# Side-chain changes in a nanobody against a protein adenylyltransferase

The target is a protein adenylyltransferase from Methanocorpusculaceae.

Target sequence: MPNYISIKETVLQKLEENLPEIRERFGIERIGIFGSVSRGEDTPDSDIDILYLFEKGRGGMNDIIPLERYLEEILGRKVDMVSMNYISPLIEPYIREDAIICGSPGAKV

Starting nanobody, numbered sequentially along the chain: QLQLVESGGGLVQAGGSMRLSCAASRNIMGFFVGWHRQAPGKQRELVAKIFSTFAAYADSVKGRFTISRDNTKNTVYLQMNSLKVEDTAVYYCAARLISEAKRYWGQGTQVTVSS

All structures and effects on binding described here are computed, not measured.

## Ser99Asp

Binder Ser99, in CDR3, lies against target Phe34. Its backbone hydrogen-bonds to target Ser36, Arg39 and Asp49, and its hydroxyl also bonds to Arg39. The change to aspartate is expected to reduce affinity, so the starting sequence remains the working design. The variant cannot be placed reliably on the target. A carboxylate might suit Arg39, but it would probably also lie close to acidic Asp49.

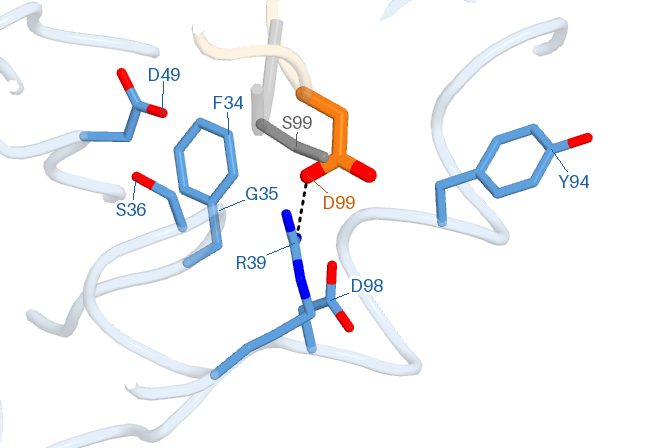
Ser99Asp, with the old side chain in gray, the new one in orange and target residues, including Phe34, Ser36, Arg39 and Asp49, in blue. The close-ups each come from a single predicted structure, whose polar contacts are dashed; some don't hold up in repeat predictions, and the text doesn't count them.

## Phe54Tyr

Binder Phe54, in CDR2, has no consistent contact with the target. Tyrosine here is expected to enhance affinity, and it enters the working design. Its ring rests against target Ile64, Glu68 and Met81, and it forms a hydrogen bond to Glu68. The added hydroxyl plausibly holds a previously loose ring against the target helix.

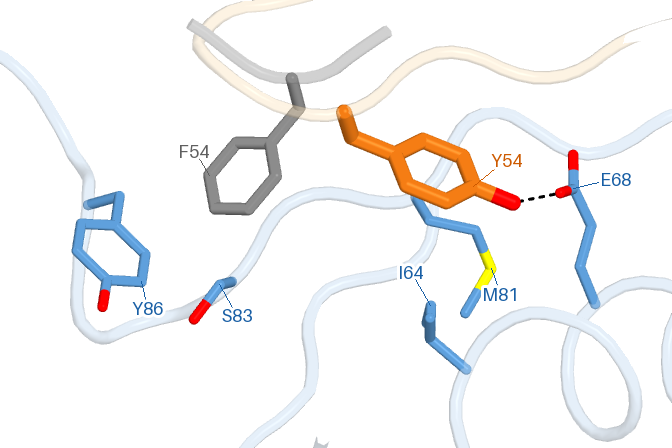
Phe54Tyr beside target Ile64, Glu68 and Met81.

## Phe32Pro and Arg103Lys

This variant puts proline in place of CDR1 Phe32, which covers target Asp80 and Val82, and lysine in place of CDR3 Arg103, which forms a salt bridge with target Asp47. Together they are expected to reduce affinity greatly, and neither is kept. No dependable binding geometry emerges. Proline may distort the backbone and the shorter lysine may reach Asp47 less well, but the two effects cannot be separated.

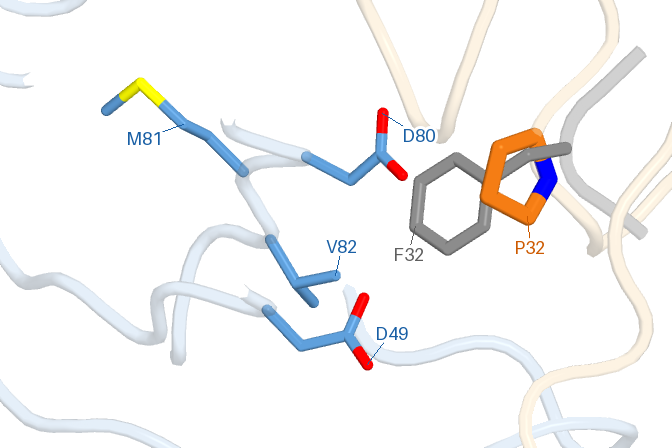
Phe32Pro near target Asp49, Asp80, Met81 and Val82.

## Lys49Leu and Ile98Val

Binder Lys49, in CDR2, forms salt bridges with target Glu68 and Asp80 and a hydrogen bond to the Val79 backbone. CDR3 Ile98 touches target Phe34 and Ile91. Changing them to leucine and valine, respectively, is expected to reduce affinity sharply, and the working design stands. The new contacts are uncertain. Leucine cannot make the lysine's polar bonds, which is a likely cost, although the smaller valine may contribute too.

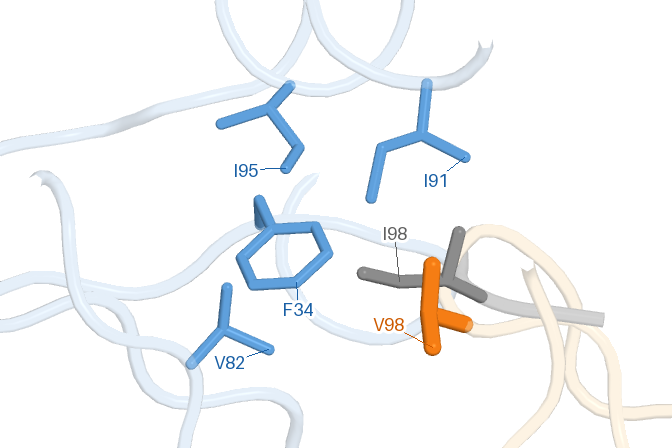
Ile98Val, overlaid on the working design's pose, with target Phe34, Val82, Ile91 and Ile95.

## Phe32Leu

Leucine replaces binder Phe32, whose ring contacts target Asp80 and Val82. Reduced affinity is expected, and phenylalanine stays. Leu32 reaches only Asp80. Elsewhere, binder Ile98 gains contact with target Asp49, and binder Glu100 pairs with target Arg39. In this background, those gains apparently do not make up for the missing ring.

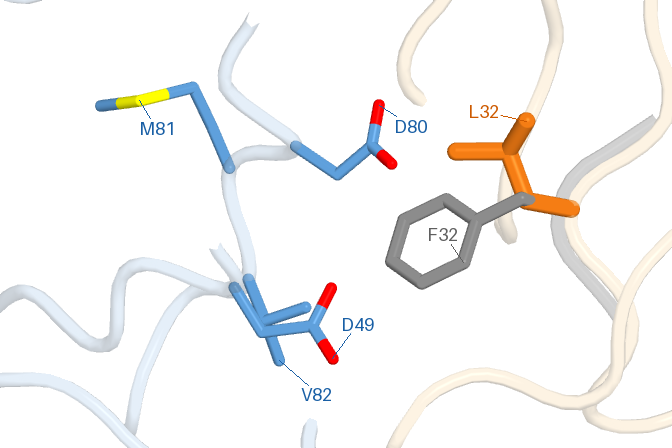
Phe32Leu alongside target Asp80 and Val82.

## Arg96His

CDR3 Arg96, which forms salt bridges with target Asp49 and Asp80, becomes histidine. This change is expected to reduce affinity substantially and is set aside. The model finds no reliable placement for the variant. Histidine is shorter and mostly uncharged at neutral pH, so it probably cannot bridge the two carboxylates.

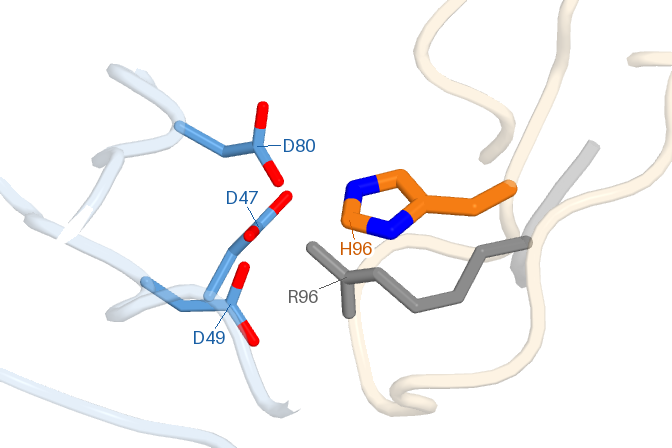
Arg96His with target Asp47, Asp49 and Asp80.

## Ala56Asp and Ile98Met

CDR2 Ala56, which only grazes target Glu68, becomes aspartate, while binder Ile98, against target Phe34 and Ile91, becomes methionine. The pair is expected to reduce affinity and is not carried forward. Met98 retains both partners. Asp56 touches target Ile65 and forms a salt bridge with Arg69, but it also brings negative charge close to Glu68. That repulsion may outweigh the new bridge, though a cost from the more flexible methionine cannot be excluded.

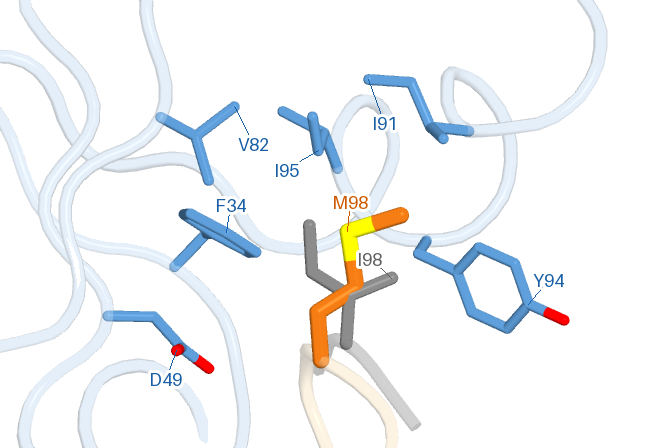
Ile98Met among target residues including Phe34, Ile91 and Tyr94.

## Phe32Arg

Here arginine takes the place of binder Phe32 over target Asp80 and Val82. A large reduction in affinity is expected, leaving the working design as it is. The bound arrangement is unresolved. Despite the nearby aspartate, a long cation may fit poorly, since binder Lys49 and Arg96 already engage Asp80 and the neighboring Val82 is nonpolar.

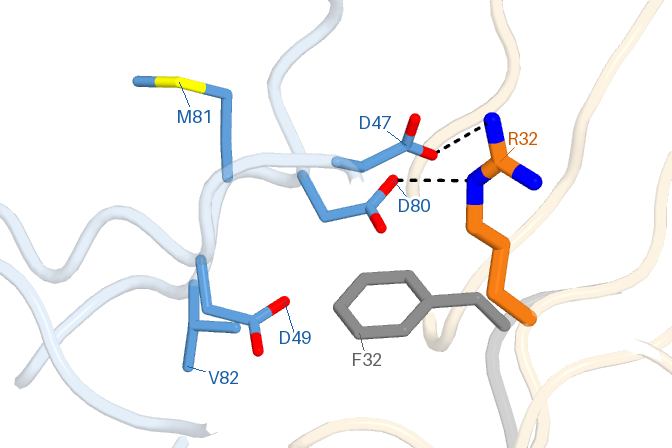
Phe32Arg near target Asp47, Asp49, Asp80 and Val82.

## Tyr54Leu

Binder Tyr54 lies against target Ile64, Glu68 and Met81 and hydrogen-bonds to Glu68. Changing it to leucine is expected to reduce affinity, so tyrosine is retained. The variant's contacts cannot be assigned with confidence. Leucine lacks both ring and hydroxyl, and this version of the binder may depend on them to hold CDR2 against the helix.

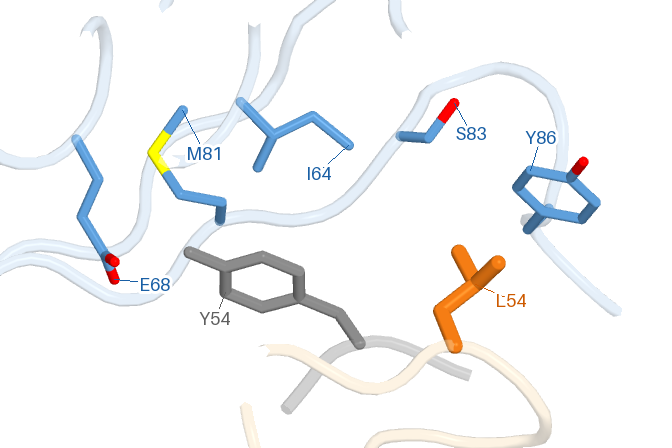
Tyr54Leu next to target Ile64, Glu68 and Met81.

## Arg103Tyr

Tyrosine replaces binder Arg103, the salt-bridge partner of target Asp47. The variant is expected to have reduced affinity and is dropped. It has no well-defined position on the target, but losing the positive charge beside an acidic loop is a reasonable explanation.

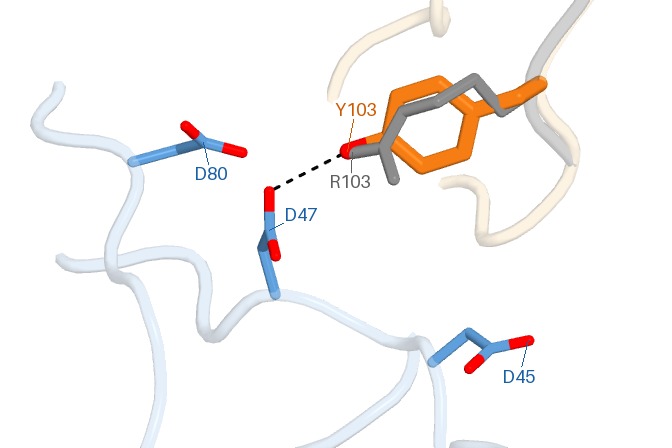
Arg103Tyr with target Asp45, Asp47 and Asp80.

## Gly30Ile and Phe32Asn

In CDR1, isoleucine replaces Gly30, which just brushes target Ile91, and asparagine replaces Phe32, which contacts target Asp80 and Val82. Affinity is expected to stay about the same, and the working design is unchanged. Ile30 meets target Leu90 and Tyr94, while Asn32 hydrogen-bonds to Asp80. Binder Glu100 gains a salt bridge with target Arg39, but binder Ser99 loses its side-chain hydrogen bonds to target Arg39 and Asp98. The gains and losses may roughly cancel.

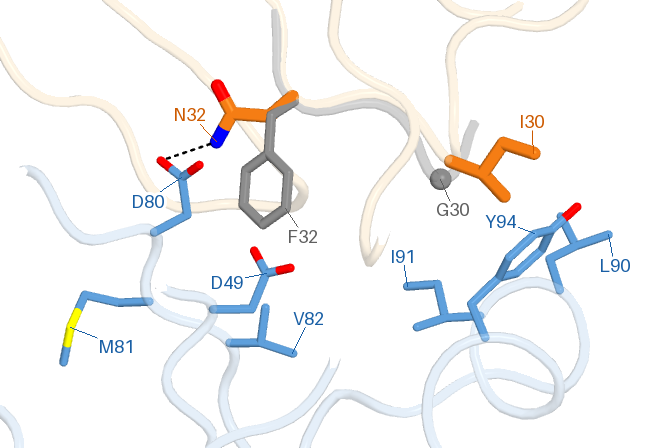
Gly30Ile and Phe32Asn with target Asp80, Val82, Leu90, Ile91 and Tyr94.

## Met29Glu and Ser52Gln

Neither CDR1 Met29 nor CDR2 Ser52 touches the target consistently in the working design. Changing them to glutamate and glutamine, respectively, is expected to enhance affinity, and both changes are carried forward. Glu29 leans on target Leu90, while Gln52 contacts target Tyr86 and hydrogen-bonds to its backbone. Glutamine's longer reach may account for the gain, but neither change is tested alone.

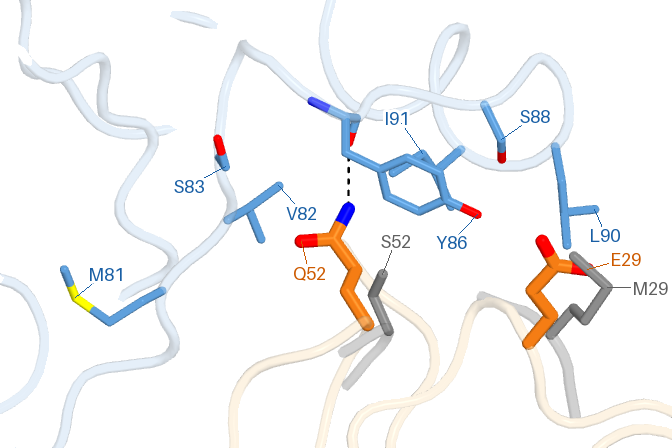
Met29Glu and Ser52Gln near target Tyr86, Ser88 and Leu90.

## Lys49Trp and Gln52Ile

Binder Lys49, bonded to target Glu68, Asp80 and the Val79 backbone, becomes tryptophan. Binder Gln52, bonded to the backbone of target Tyr86, becomes isoleucine. The combination is expected to reduce affinity severely and is discarded. No trustworthy complex is obtained. Neither replacement can reproduce the original polar bonds, and a bulky indole probably fits poorly between the target's acidic groups.

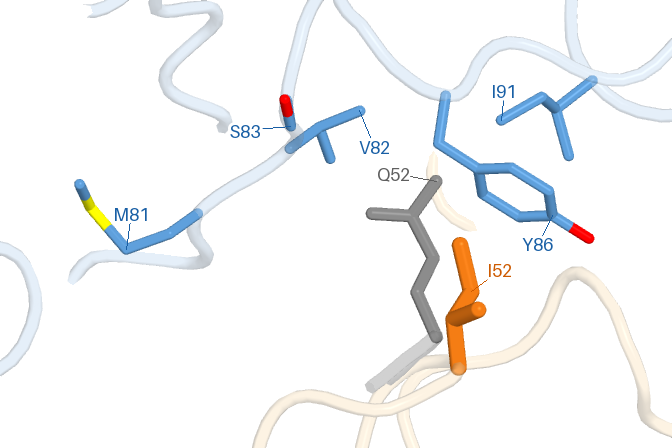
Gln52Ile, overlaid on the working design's pose, with target Val82, Ser83 and Tyr86.

## Ala56Arg

Binder Ala56, in marginal contact with target Glu68, now becomes arginine. Enhanced affinity is expected, and this variant becomes the working design. Arg56 extends along target Ile65 and Glu68 and forms a salt bridge with the latter. These gains appear to outweigh both the like charge of nearby target Arg69 and the loss of packing between binder Gln52 and target Tyr86.

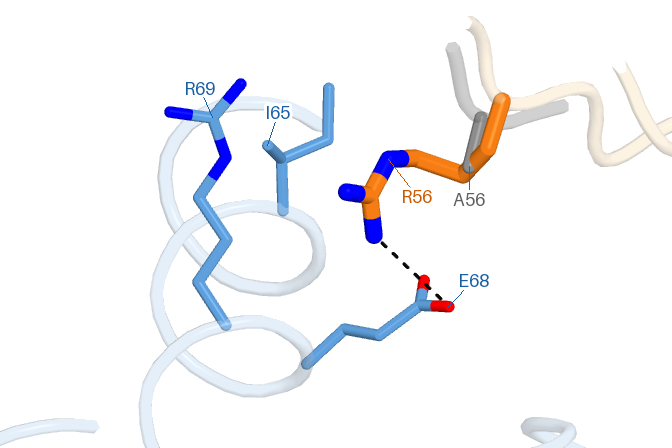
Ala56Arg beside target Ile65, Glu68 and Arg69.

## Arg56Tyr

Tyrosine replaces binder Arg56, which touches target Ile65 and pairs with Glu68, close to Arg69. The change is expected to reduce affinity greatly, so arginine stays. Tyr56 still touches Glu68, but the salt bridge and the Ile65 contact are gone, and binder Tyr54 loses contact with target Met81. Bulk alone seems insufficient here, which suggests that arginine's charge and flexible reach matter.

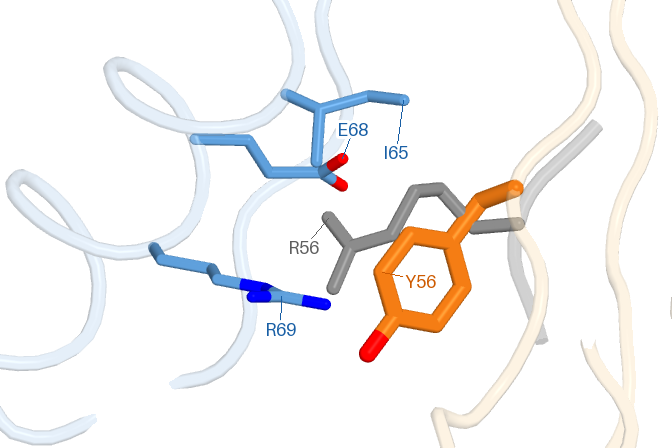
Arg56Tyr with target Ile65, Glu68 and Arg69.

## Phe32Val and Tyr54Leu

Binder Phe32, on target Asp80 and Val82, becomes valine. Binder Tyr54, which now contacts target Met61, Ile64, Glu68 and Met81 and hydrogen-bonds to Glu68, becomes leucine. Together the changes are expected to enhance affinity, and both join the working design. Val32 keeps Asp80 and Leu54 keeps Met61 and Ile64, while binder Ile98 gains target Asp49 and loses Tyr94.

These contacts do not explain the gain. Tyr54Leu alone is unfavorable in the earlier background, so context seems to matter. With binder Arg56 now engaging Glu68, the tyrosine hydroxyl may be dispensable, but neither change can be credited separately.

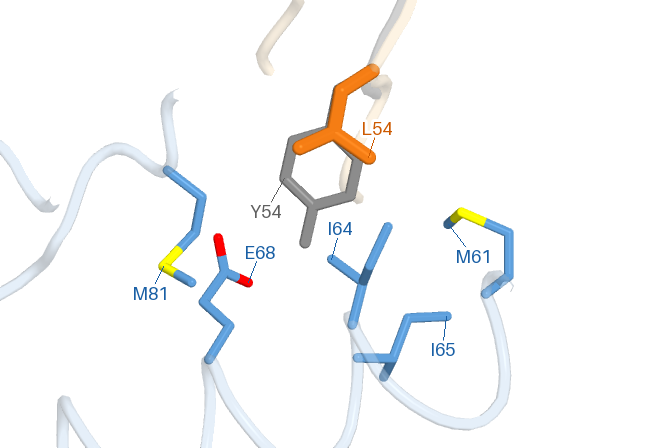
Tyr54Leu among target Met61, Ile64, Glu68 and Met81.

## Arg56Leu and Arg96Asn

Leucine replaces binder Arg56, which contacts target Ile65 and pairs with Glu68, and asparagine replaces binder Arg96, which pairs with target Asp49 and Asp80. A steep reduction in affinity is expected, and both arginines are kept. The variant's placement is uncertain. Removing positive charge from an acidic site is the likely cause, consistent with the single changes at each position.

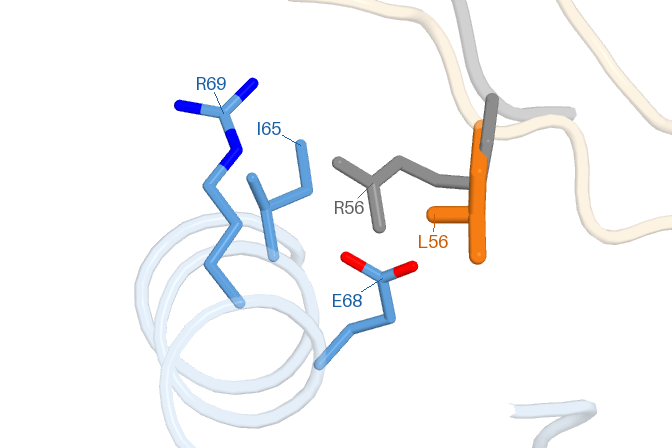
Arg56Leu near target Ile65, Glu68 and Arg69.

## The resulting design

The highest-ranked design carries Met29Glu, Phe32Val, Ser52Gln, Phe54Leu and Ala56Arg relative to the start. Its interface is modelled with confidence, and together these changes are expected to enhance affinity greatly.

Final sequence: QLQLVESGGGLVQAGGSMRLSCAASRNIEGFVVGWHRQAPGKQRELVAKIFQTLARYADSVKGRFTISRDNTKNTVYLQMNSLKVEDTAVYYCAARLISEAKRYWGQGTQVTVSS

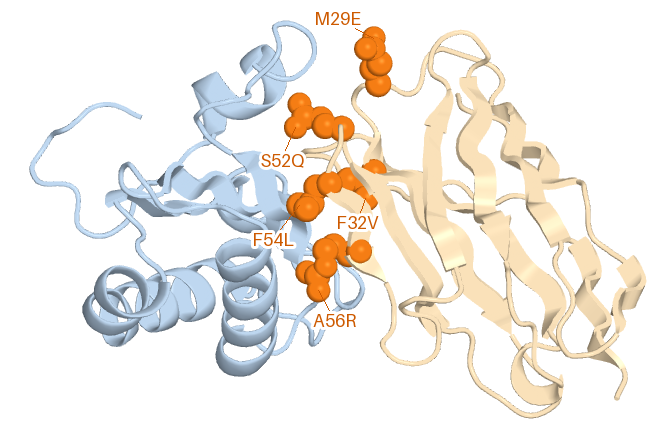
The whole final complex, with the target in pale blue, the binder in pale orange and side chains that differ from the start as orange spheres.

## What the predictions favor

Above all, the predictions favor long, positively charged binder side chains facing the target's acidic residues: Lys49 at Glu68 and Asp80, Arg56 at Glu68, Arg96 at Asp49 and Asp80, and Arg103 at Asp47. Every variant that replaces one of these is expected to have reduced affinity, although Lys49 is only ever changed alongside another residue.

Around these charges, the favored design sets nonpolar side chains against nonpolar patches, with binder Ile98 on target Phe34, Val82 and Ile91, and binder Phe51 on Val82 and Ile91. Small, neutral binder Ser99 lies within a hydrogen-bond network involving target Ser36, Arg39 and Asp49. Binder Gln52, favored jointly with Glu29, reaches the backbone of target Tyr86. Binder positions 32 and 54 depend on context: valine and leucine are favored as a pair in the design carrying Arg56, whereas tyrosine at 54 is preferred in the earlier background.

The predictions disfavor aspartate at binder position 99, arginine at 32, histidine at 96 and tyrosine at 56 or 103. On the weaker evidence of paired changes, they also argue against proline at 32, aspartate at 56 and hydrophobic residues at 49.